The chemical problem at this site is how to cover greasy side chains while satisfying the polar and charged groups scattered among them. The target is a flavodoxin-like domain-containing protein from Bacillota, possibly a single domain of it, and the binder is a 64-residue minibinder. Every structure here is computed, and every effect comes from a model's rating of the interface, not from measurement.

Target: MKYAIVYSSITGNTKKLAESIKNKITECYFGNPSDEALSADTIFLGFWAAKNSCSADVQSFIEKLSGKKLFIFGTAGYNNTKEYFEEILSNVKSHVPSSNTIIGTYMCQGKVSDTKQDMIKKDNAEMYKAIKDNLAESERHPNEDDIKALISEIEKSNL

Starting binder: QSEPRYYFFSVDGKMYLAVKDNGKPALYEVIDDPPYVSFKPIPADAKLSGKLAKKYKKALDLLQ

A model of the two together, with the target as the first chain:
């Protein structure tokens, strides 16, 4: 098979991005990390930020990749700045074996759940004051503009 | 407002948050264990590794 869309998602943020790619690419693997996806030449890999990187299932899948074209996309909730996303992407890219070619990347903000926002507020009110406006902004992400930017980056990547 | 009041960064696989509150800096280790998250304060007098101290100073410069 030519393409695979491989993603991990807990609260649906990353799944929303993966589904937007699926709408553009028919006849591909679409789902969680699986050895079935290793037959594809080009892999769209989706992650959510776990400990400023990716989850263990995504990391294990990345480490199996050899000679692939890889487009890496992801979501993170605590900030929406270029510096924040670049830091996370750098950590995820460090897991990619050198035989693979990273043809593009994209990150956007994803919704921080109401439950997690409440935990932050109760646990550390001072820190909550510092980030509350960004947590409020996360409620609007991923949105249509984020999806348009993702598709634009994919189109630039010379599949 | 557009200027940052906080900065998330990582050192050796650990996540940190630098903030300024009324000009006073604070550093937190971010323990993100979904669905849970906590922010563990690092005491102002804690001895930081050289790499952490360097990134923290850089983060604080961005917040001024």
């Amino acid at each position: 098979m030519k393409y695979a869309i491989v993603y991990s998602s807990i609260t649906g943020n990353t799944k929303k991005l993966a589904e937007s790619i699926k709408n553009k690419i028919t006849e591909c693997y679409f789902g969680n990390p699986s050895d079935e996806a290793l037959s594809a030449d080009t892999i769209f890999l989706g992650f959510w930020a776990a400990k400023n990187s990716c989850s263990a299932d995504v990391q294990s899948f990345i480490e199996k990749l050899s000679g692939k074209k890889l487009f890496i996309f992801g979501t993170a909730g605590y900030n929406n700045t270029k510096e924040y996303f670049e830091e996370i992407l750098s950590n995820v890219k460090s897991h990619v074996p050198s035989s693979n070619t990273i043809i593009g990347t994209y990150m956007c903000q994803g919704k921080v759940s109401d439950t997690k926002q409440d935990m932050i507020k109760k646990d550390n009110a001072e820190m909550y004051k510092a980030i509350k406006d960004n947590l409020a902004e996360s409620e609007r992400h991923p949105n249509e503009d984020d999806i348009k930017a993702l598709i634009s980056e994919i189109e630039k990547s010379n599949l | 407002q557009s200027e940052p009041r906080y900065y998330f960064f990582s050192v050796d696989g650990k996540m940190y948050l630098a903030v300024k509150d009324n000009g006073k800096p604070a550093l937190y280790e971010v323990i993100d264990d979904p669905p849970y998250v906590s922010f563990k304060p690092i005491p102002a007098d804690a001895k930081l590794s050289g790499k952490l101290a360097k990134k923290y100073k850089k983060a604080l410069d961005l917040l001024q």

Substitutions are always in the binder. Residues numbered above 64 belong to the target, and lower numbers belong to the binder unless marked otherwise. Each trial modifies, and is compared with, the current lead, which at first is the starting binder.

## Trial 1

The model tests F8L with D32T, and the pair appears to impair binding. In strand 1, F8 rests against Y78 and Y84, while D32 in strand 3 hydrogen-bonds to Y78 and forms a salt bridge with K116. The variant gives up both a ring and a charge, and has no reliable pose.

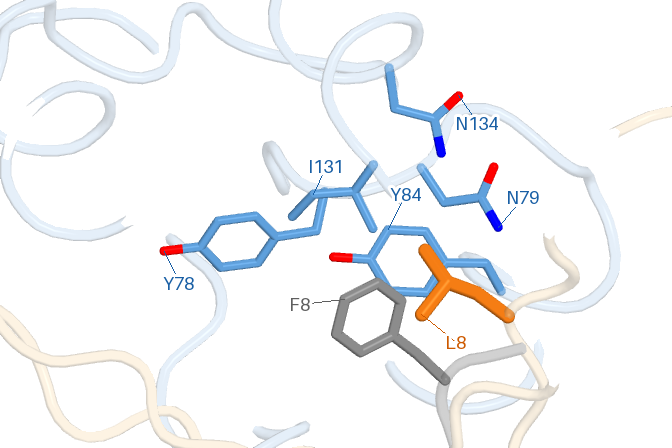
F8L near the target's Y78 and Y84, with the old side chain gray, the new one orange and target residues blue. In every panel, a dashed line is a polar contact in that particular model; the text counts only contacts that most of the models share.

## Trial 2

With Y6F and L17Q, predicted binding weakens. Y6 lies against N79, A130, I131 and N134, and L17 in strand 2 touches M127. A polar glutamine may suit that methionine poorly, but the variant's placement is too uncertain to tell.

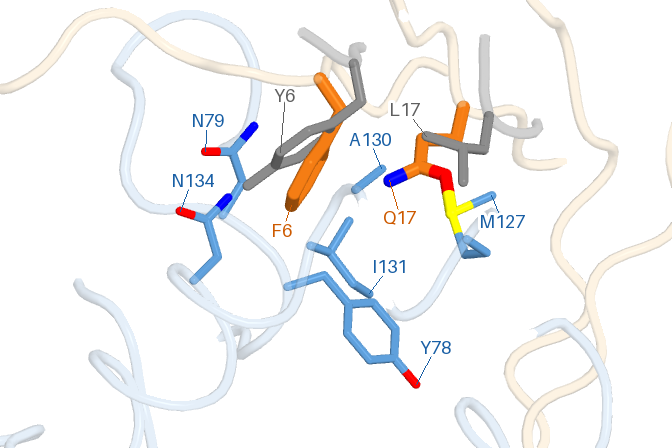
Y6F and L17Q near the target's M127, A130 and I131.

## Trial 3

Assuming the binder acquires V37I, L62A and L63A, the complex is expected to be less stable. V37 in strand 4 nestles against K116 and I120, whereas the helix leucines make no lasting target contact. No dependable pose emerges to distinguish crowding from lost internal packing.

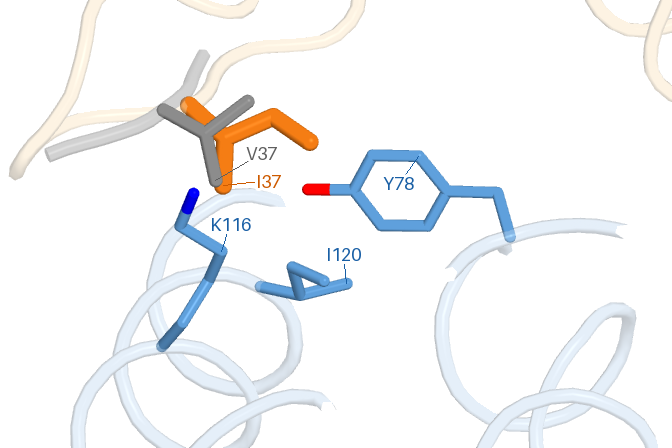
V37I beside the target's Y78, K116 and I120.

## Trial 4

If D32N, P34E and F39H are introduced, the predicted verdict is impairment. Asparagine cannot keep D32's salt bridge. The other changes add polarity where loop residue P34 meets the target's W48 and where F39 covers I120 and M127. Any could contribute, and the docking is uncertain.

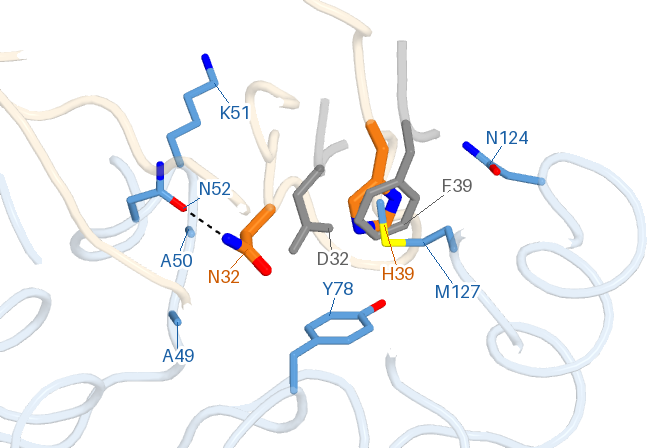
D32N and F39H near the target's Y78, N124 and M127.

## Trial 5

For D21Q with D32S, modeled binding goes down, again without a trustworthy pose. Neutralizing D21 should ease repulsion from E126, so losing D32's attraction to K116 is the more plausible cost.

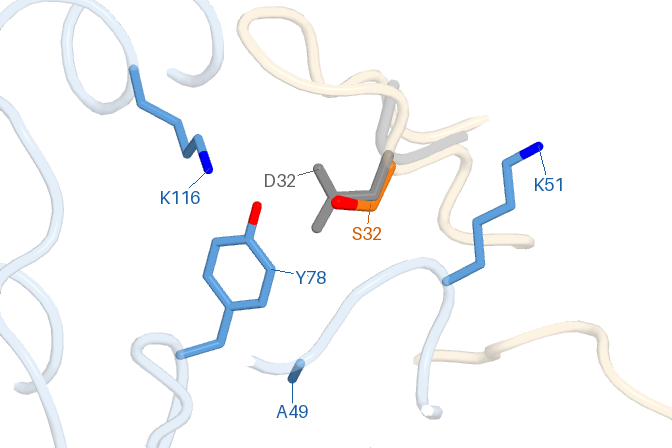
D32S near the target's Y78 and K116.

## Trial 6

Binding after F9G and M15I is predicted to be weaker. F9 only grazes the target's N52 and E87, while M15 leans on the target's N52 and Y78. Glycine may loosen strand 1, or branched isoleucine may fit badly, but the model offers no firm placement.

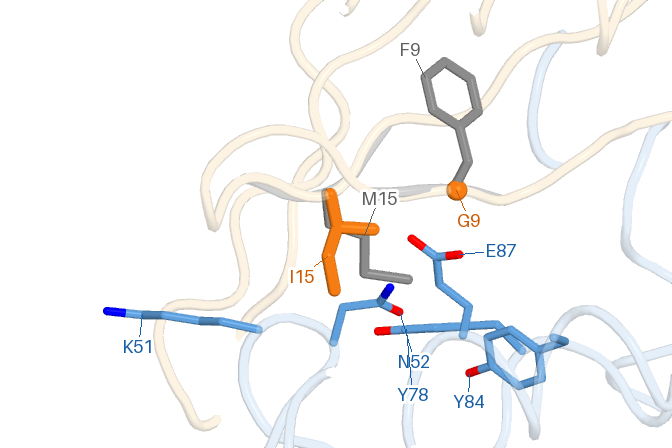
M15I and F9G, overlaid on the earlier design's pose, near the target's N52, Y78 and E87.

## Trial 7

Modeled next are S10M and P35A, which appear to leave binding about the same. S10 hydrogen-bonds to the target's N52, E87 and N91, and methionine replaces those bonds with packing against the first two. Position 35 stays peripheral. Packing may offset the lost bonds, and the current lead is retained.

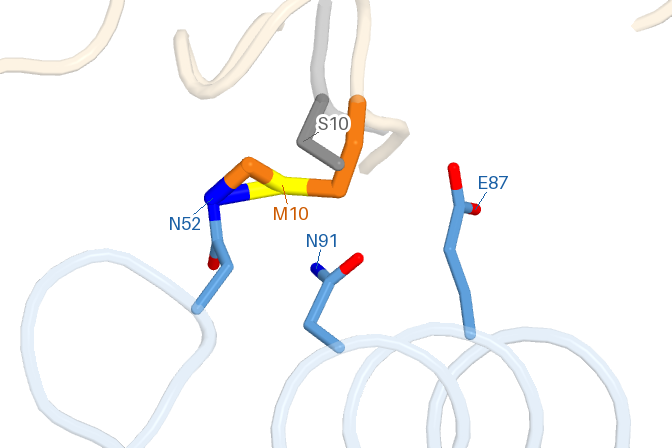
S10M beside the target's N52, E87 and N91.

## Trial 8

With D32E, V37D and F39W, computed binding weakens and no clear pose remains. Glutamate keeps the charge at 32 but lengthens its reach, aspartate brings charge toward I120, and tryptophan enlarges the ring facing M127. Their effects cannot be separated.

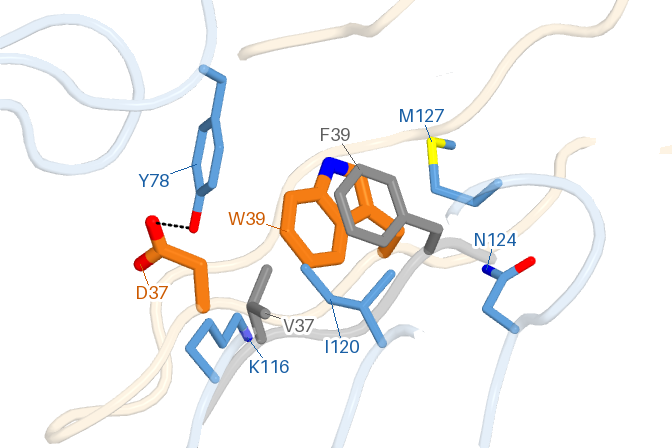
F39W and V37D near the target's K116, I120 and M127.

## Trial 9

Given F9R and Y28Q, the predicted complex is less stable. F9 is marginal to the interface, but Y28 in strand 3 lies on M127. Losing that aromatic cover may matter, though the pose is too doubtful to confirm it.

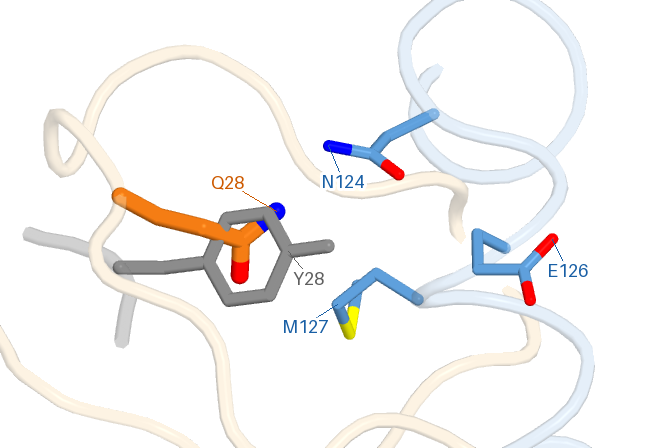
Y28Q, overlaid on the earlier design's pose, near the target's N124, E126 and M127.

## Trial 10

If Y6F, L17V and S38K are introduced, the predicted verdict is a large improvement. F6 keeps the tyrosine's partners and adds Y78. V17 still touches M127, now joined by V19, and K38 meets D123, which serine only brushed. F8 also reaches I131, and D21 no longer sits close to E126.

Y6F also appeared in trial 2, so its company matters: a small nonpolar residue at 17 may suit M127 better than glutamine, or K38 may help. All three substitutions enter the current lead.

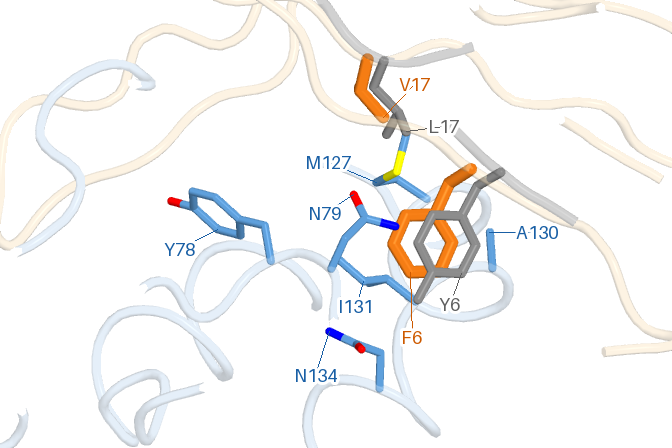
Y6F and L17V near the target's Y78, M127 and I131.

## Trial 11

For F6L, F8I and V19D, modeled binding falls sharply, leaving no credible pose. The rings that covered Y78, Y84 and I131 are gone, and a charge replaces the valine against M127. All three changes plausibly erode the nonpolar contact.

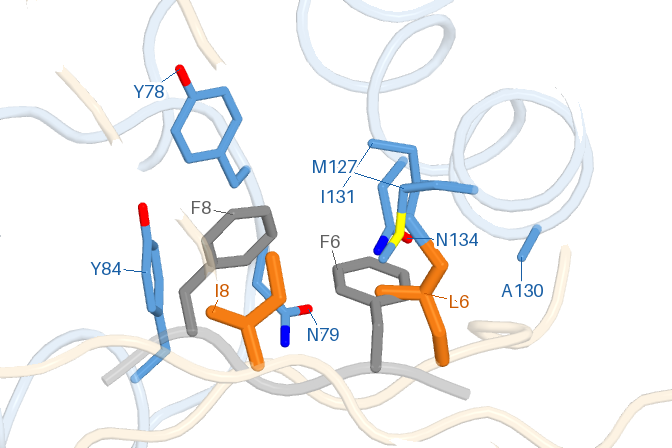
F6L and F8I near the target's Y78, Y84 and I131.

## Trial 12

Binding after F9Y and P35L is predicted to be stronger. Y9 settles against E87, which phenylalanine only skimmed, while L35 remains at the fringe. Nearby, D33 gains a backbone hydrogen bond to K116 and P34 reaches the target's I10, although F6 and F8 shed some contacts. Replacing proline may let the loop resettle. Both substitutions join the current lead.

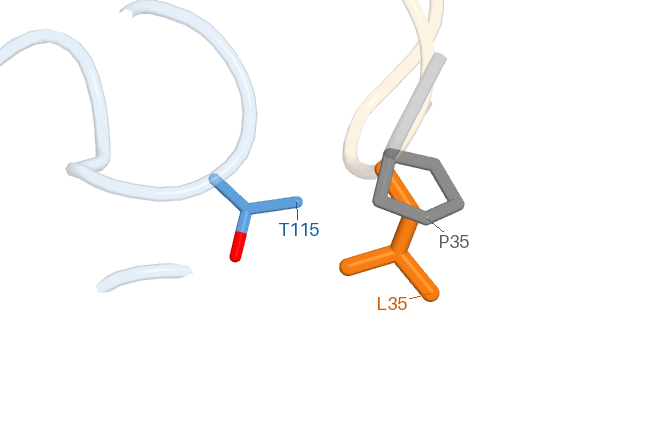
P35L beside the target's T115.

## Trial 13

Here the model takes P4A with Y36F, and they appear to impair binding. Alanine loses the contact that loop residue P4 makes with A130, while F36 stays on M119 as tyrosine did. Y7's hydrogen bond to E87 also disappears. These losses may outweigh new packing by F6 and F8.

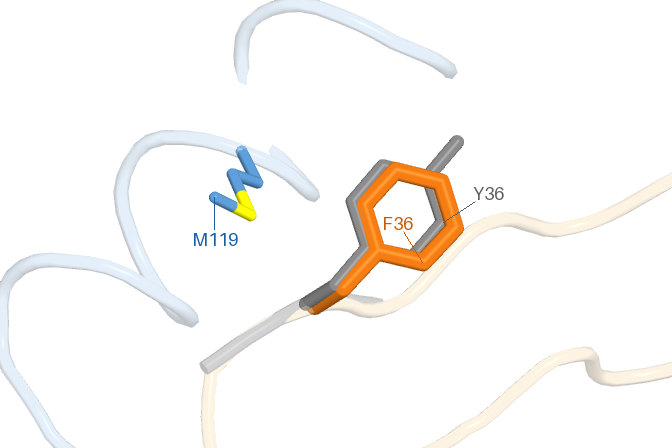
Y36F beside the target's M119.

## Trial 14

With F6V and Y7N, predicted binding weakens. Valine keeps I131 but loses M127 and A130, and the backbone hydrogen bond moves from N79 to N134. N7 bonds to N79, whereas Y7 reached E87. The shorter side chains seem to let strand 1 shift, costing its hydrogen bonds to the target's K51 and N52.

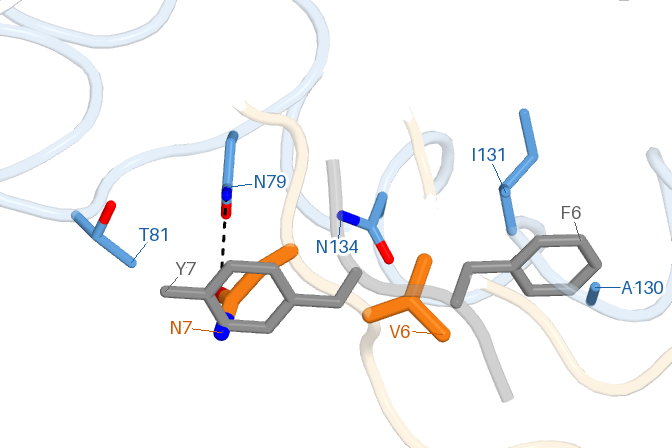
F6V and Y7N, with the old binder overlaid on the new pose, near the target's N79, I131 and N134.

## Trial 15

Assuming the binder acquires E3K and L62A, the complex is expected to be more stable. Neither the loop position nor the helix position steadily touches the target before or after, so contacts do not explain the gain. Both changes are carried into the current lead.

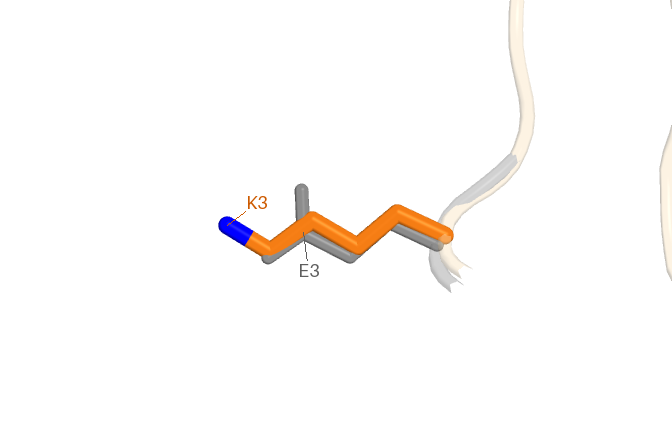
E3K, with no target residue close enough to draw.

## Trial 16

If V37I, A44P and L63A are introduced, the predicted verdict is severe impairment. I37 keeps K116 and I120 but trades M119 for Y78, and the hydrogen bonds from Y7 to E87 and F8 to the target's N52 vanish. Positions 44 and 63 lack steady target contacts, though they could affect the fold.

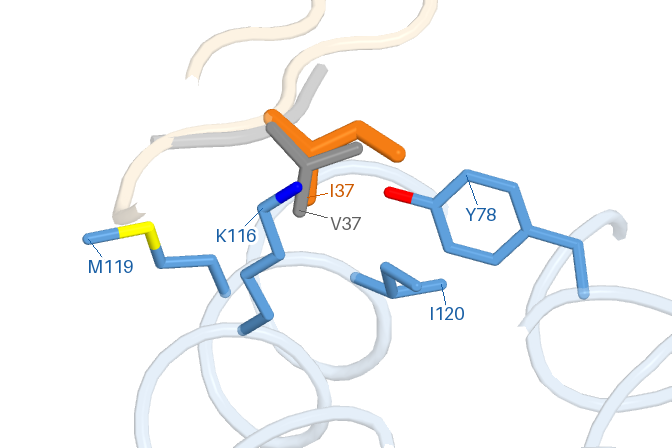
V37I among the target's Y78, K116, M119 and I120.

## Trial 17

For F8V with L35F, modeled binding drops steeply. V8 holds Y84 but loses Y78 and the backbone hydrogen bond to the target's N52. F35 reaches the target's I10 and T11, while F6 and V19 leave M127. The new loop contacts apparently cannot compensate.

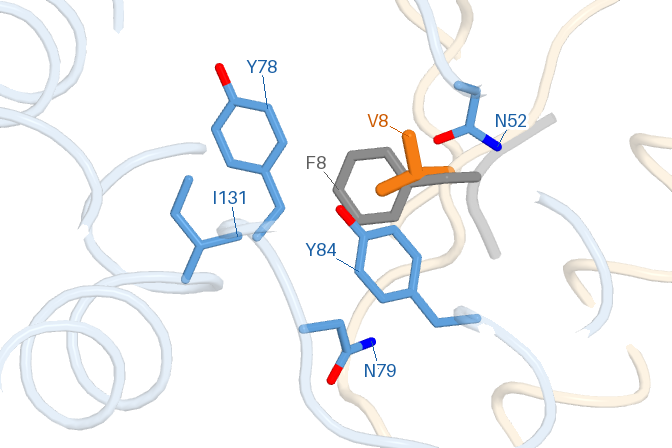
F8V near the target's N52, Y78 and Y84.

## Trial 18

Binding after V19L and V37I is predicted to be weaker. Though larger, L19 scarcely reaches M127, and Y28 loses it too. I37 again swaps M119 for Y78. Extra bulk may disturb a close fit, consistent with every trial containing V37I, although none tests it alone.

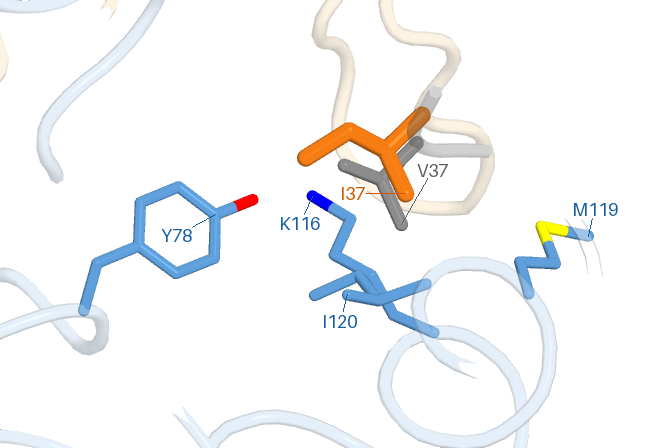
V37I near the target's Y78, M119 and I120.

## Trial 19

The modeled pair F8M and Y9M appears to impair binding. M8 still contacts Y78 and Y84, but the backbone hydrogen bond to the target's N52 is lost, as are hydrogen bonds from Y7 and S10. M9, like Y9 in the current lead, hardly touches the target. Flexible methionines may position the strand less well than rings.

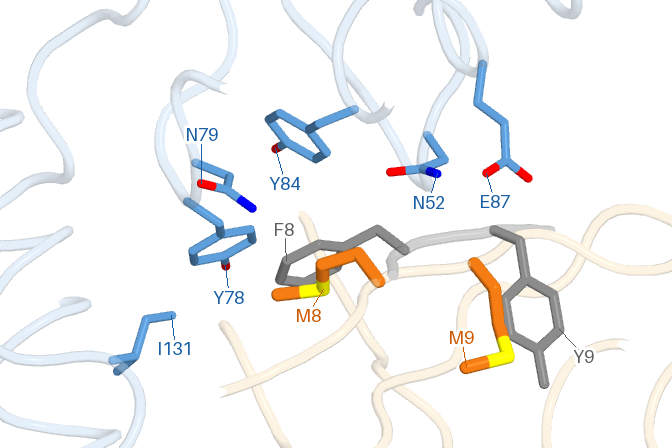
F8M and Y9M near the target's Y78, Y84 and E87.

## What this target wants

The best design comes from trial 15 and carries E3K, Y6F, F9Y, L17V, P35L, S38K and L62A. It has a confidently modeled interface and is predicted to bind far better than the start.

Final binder: QSKPRFYFYSVDGKMYVAVKDNGKPALYEVIDDPLYVKFKPIPADAKLSGKLAKKYKKALDALQ

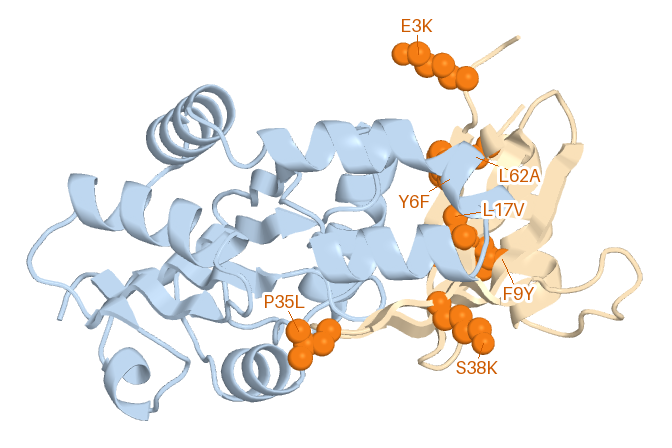
The final complex, with the target pale blue, the binder pale orange and side chains that differ from the start as orange spheres.

The predictions favor a broad nonpolar face with aromatic anchors: F6 on M127, A130 and I131, F8 on Y78 and Y84, and F39 on I120 and M127. V19 and Y28 complete the cover over M127, compact V37 and aromatic Y36 meet M119, M15 lies on Y78, and P34 touches the target's I10 and W48.

They also favor well-placed polar partners: a short acidic side chain at 32 for Y78 and K116, with Y7 and K55 engaging E87. Position 10 appears more tolerant.

Because substitutions came in groups, the cautions are inferences. The models suggest avoiding nonaromatic residues at 6 and 8, replacement of D32, extra bulk at 19 or 37, and new polar or charged groups against I120 and M127.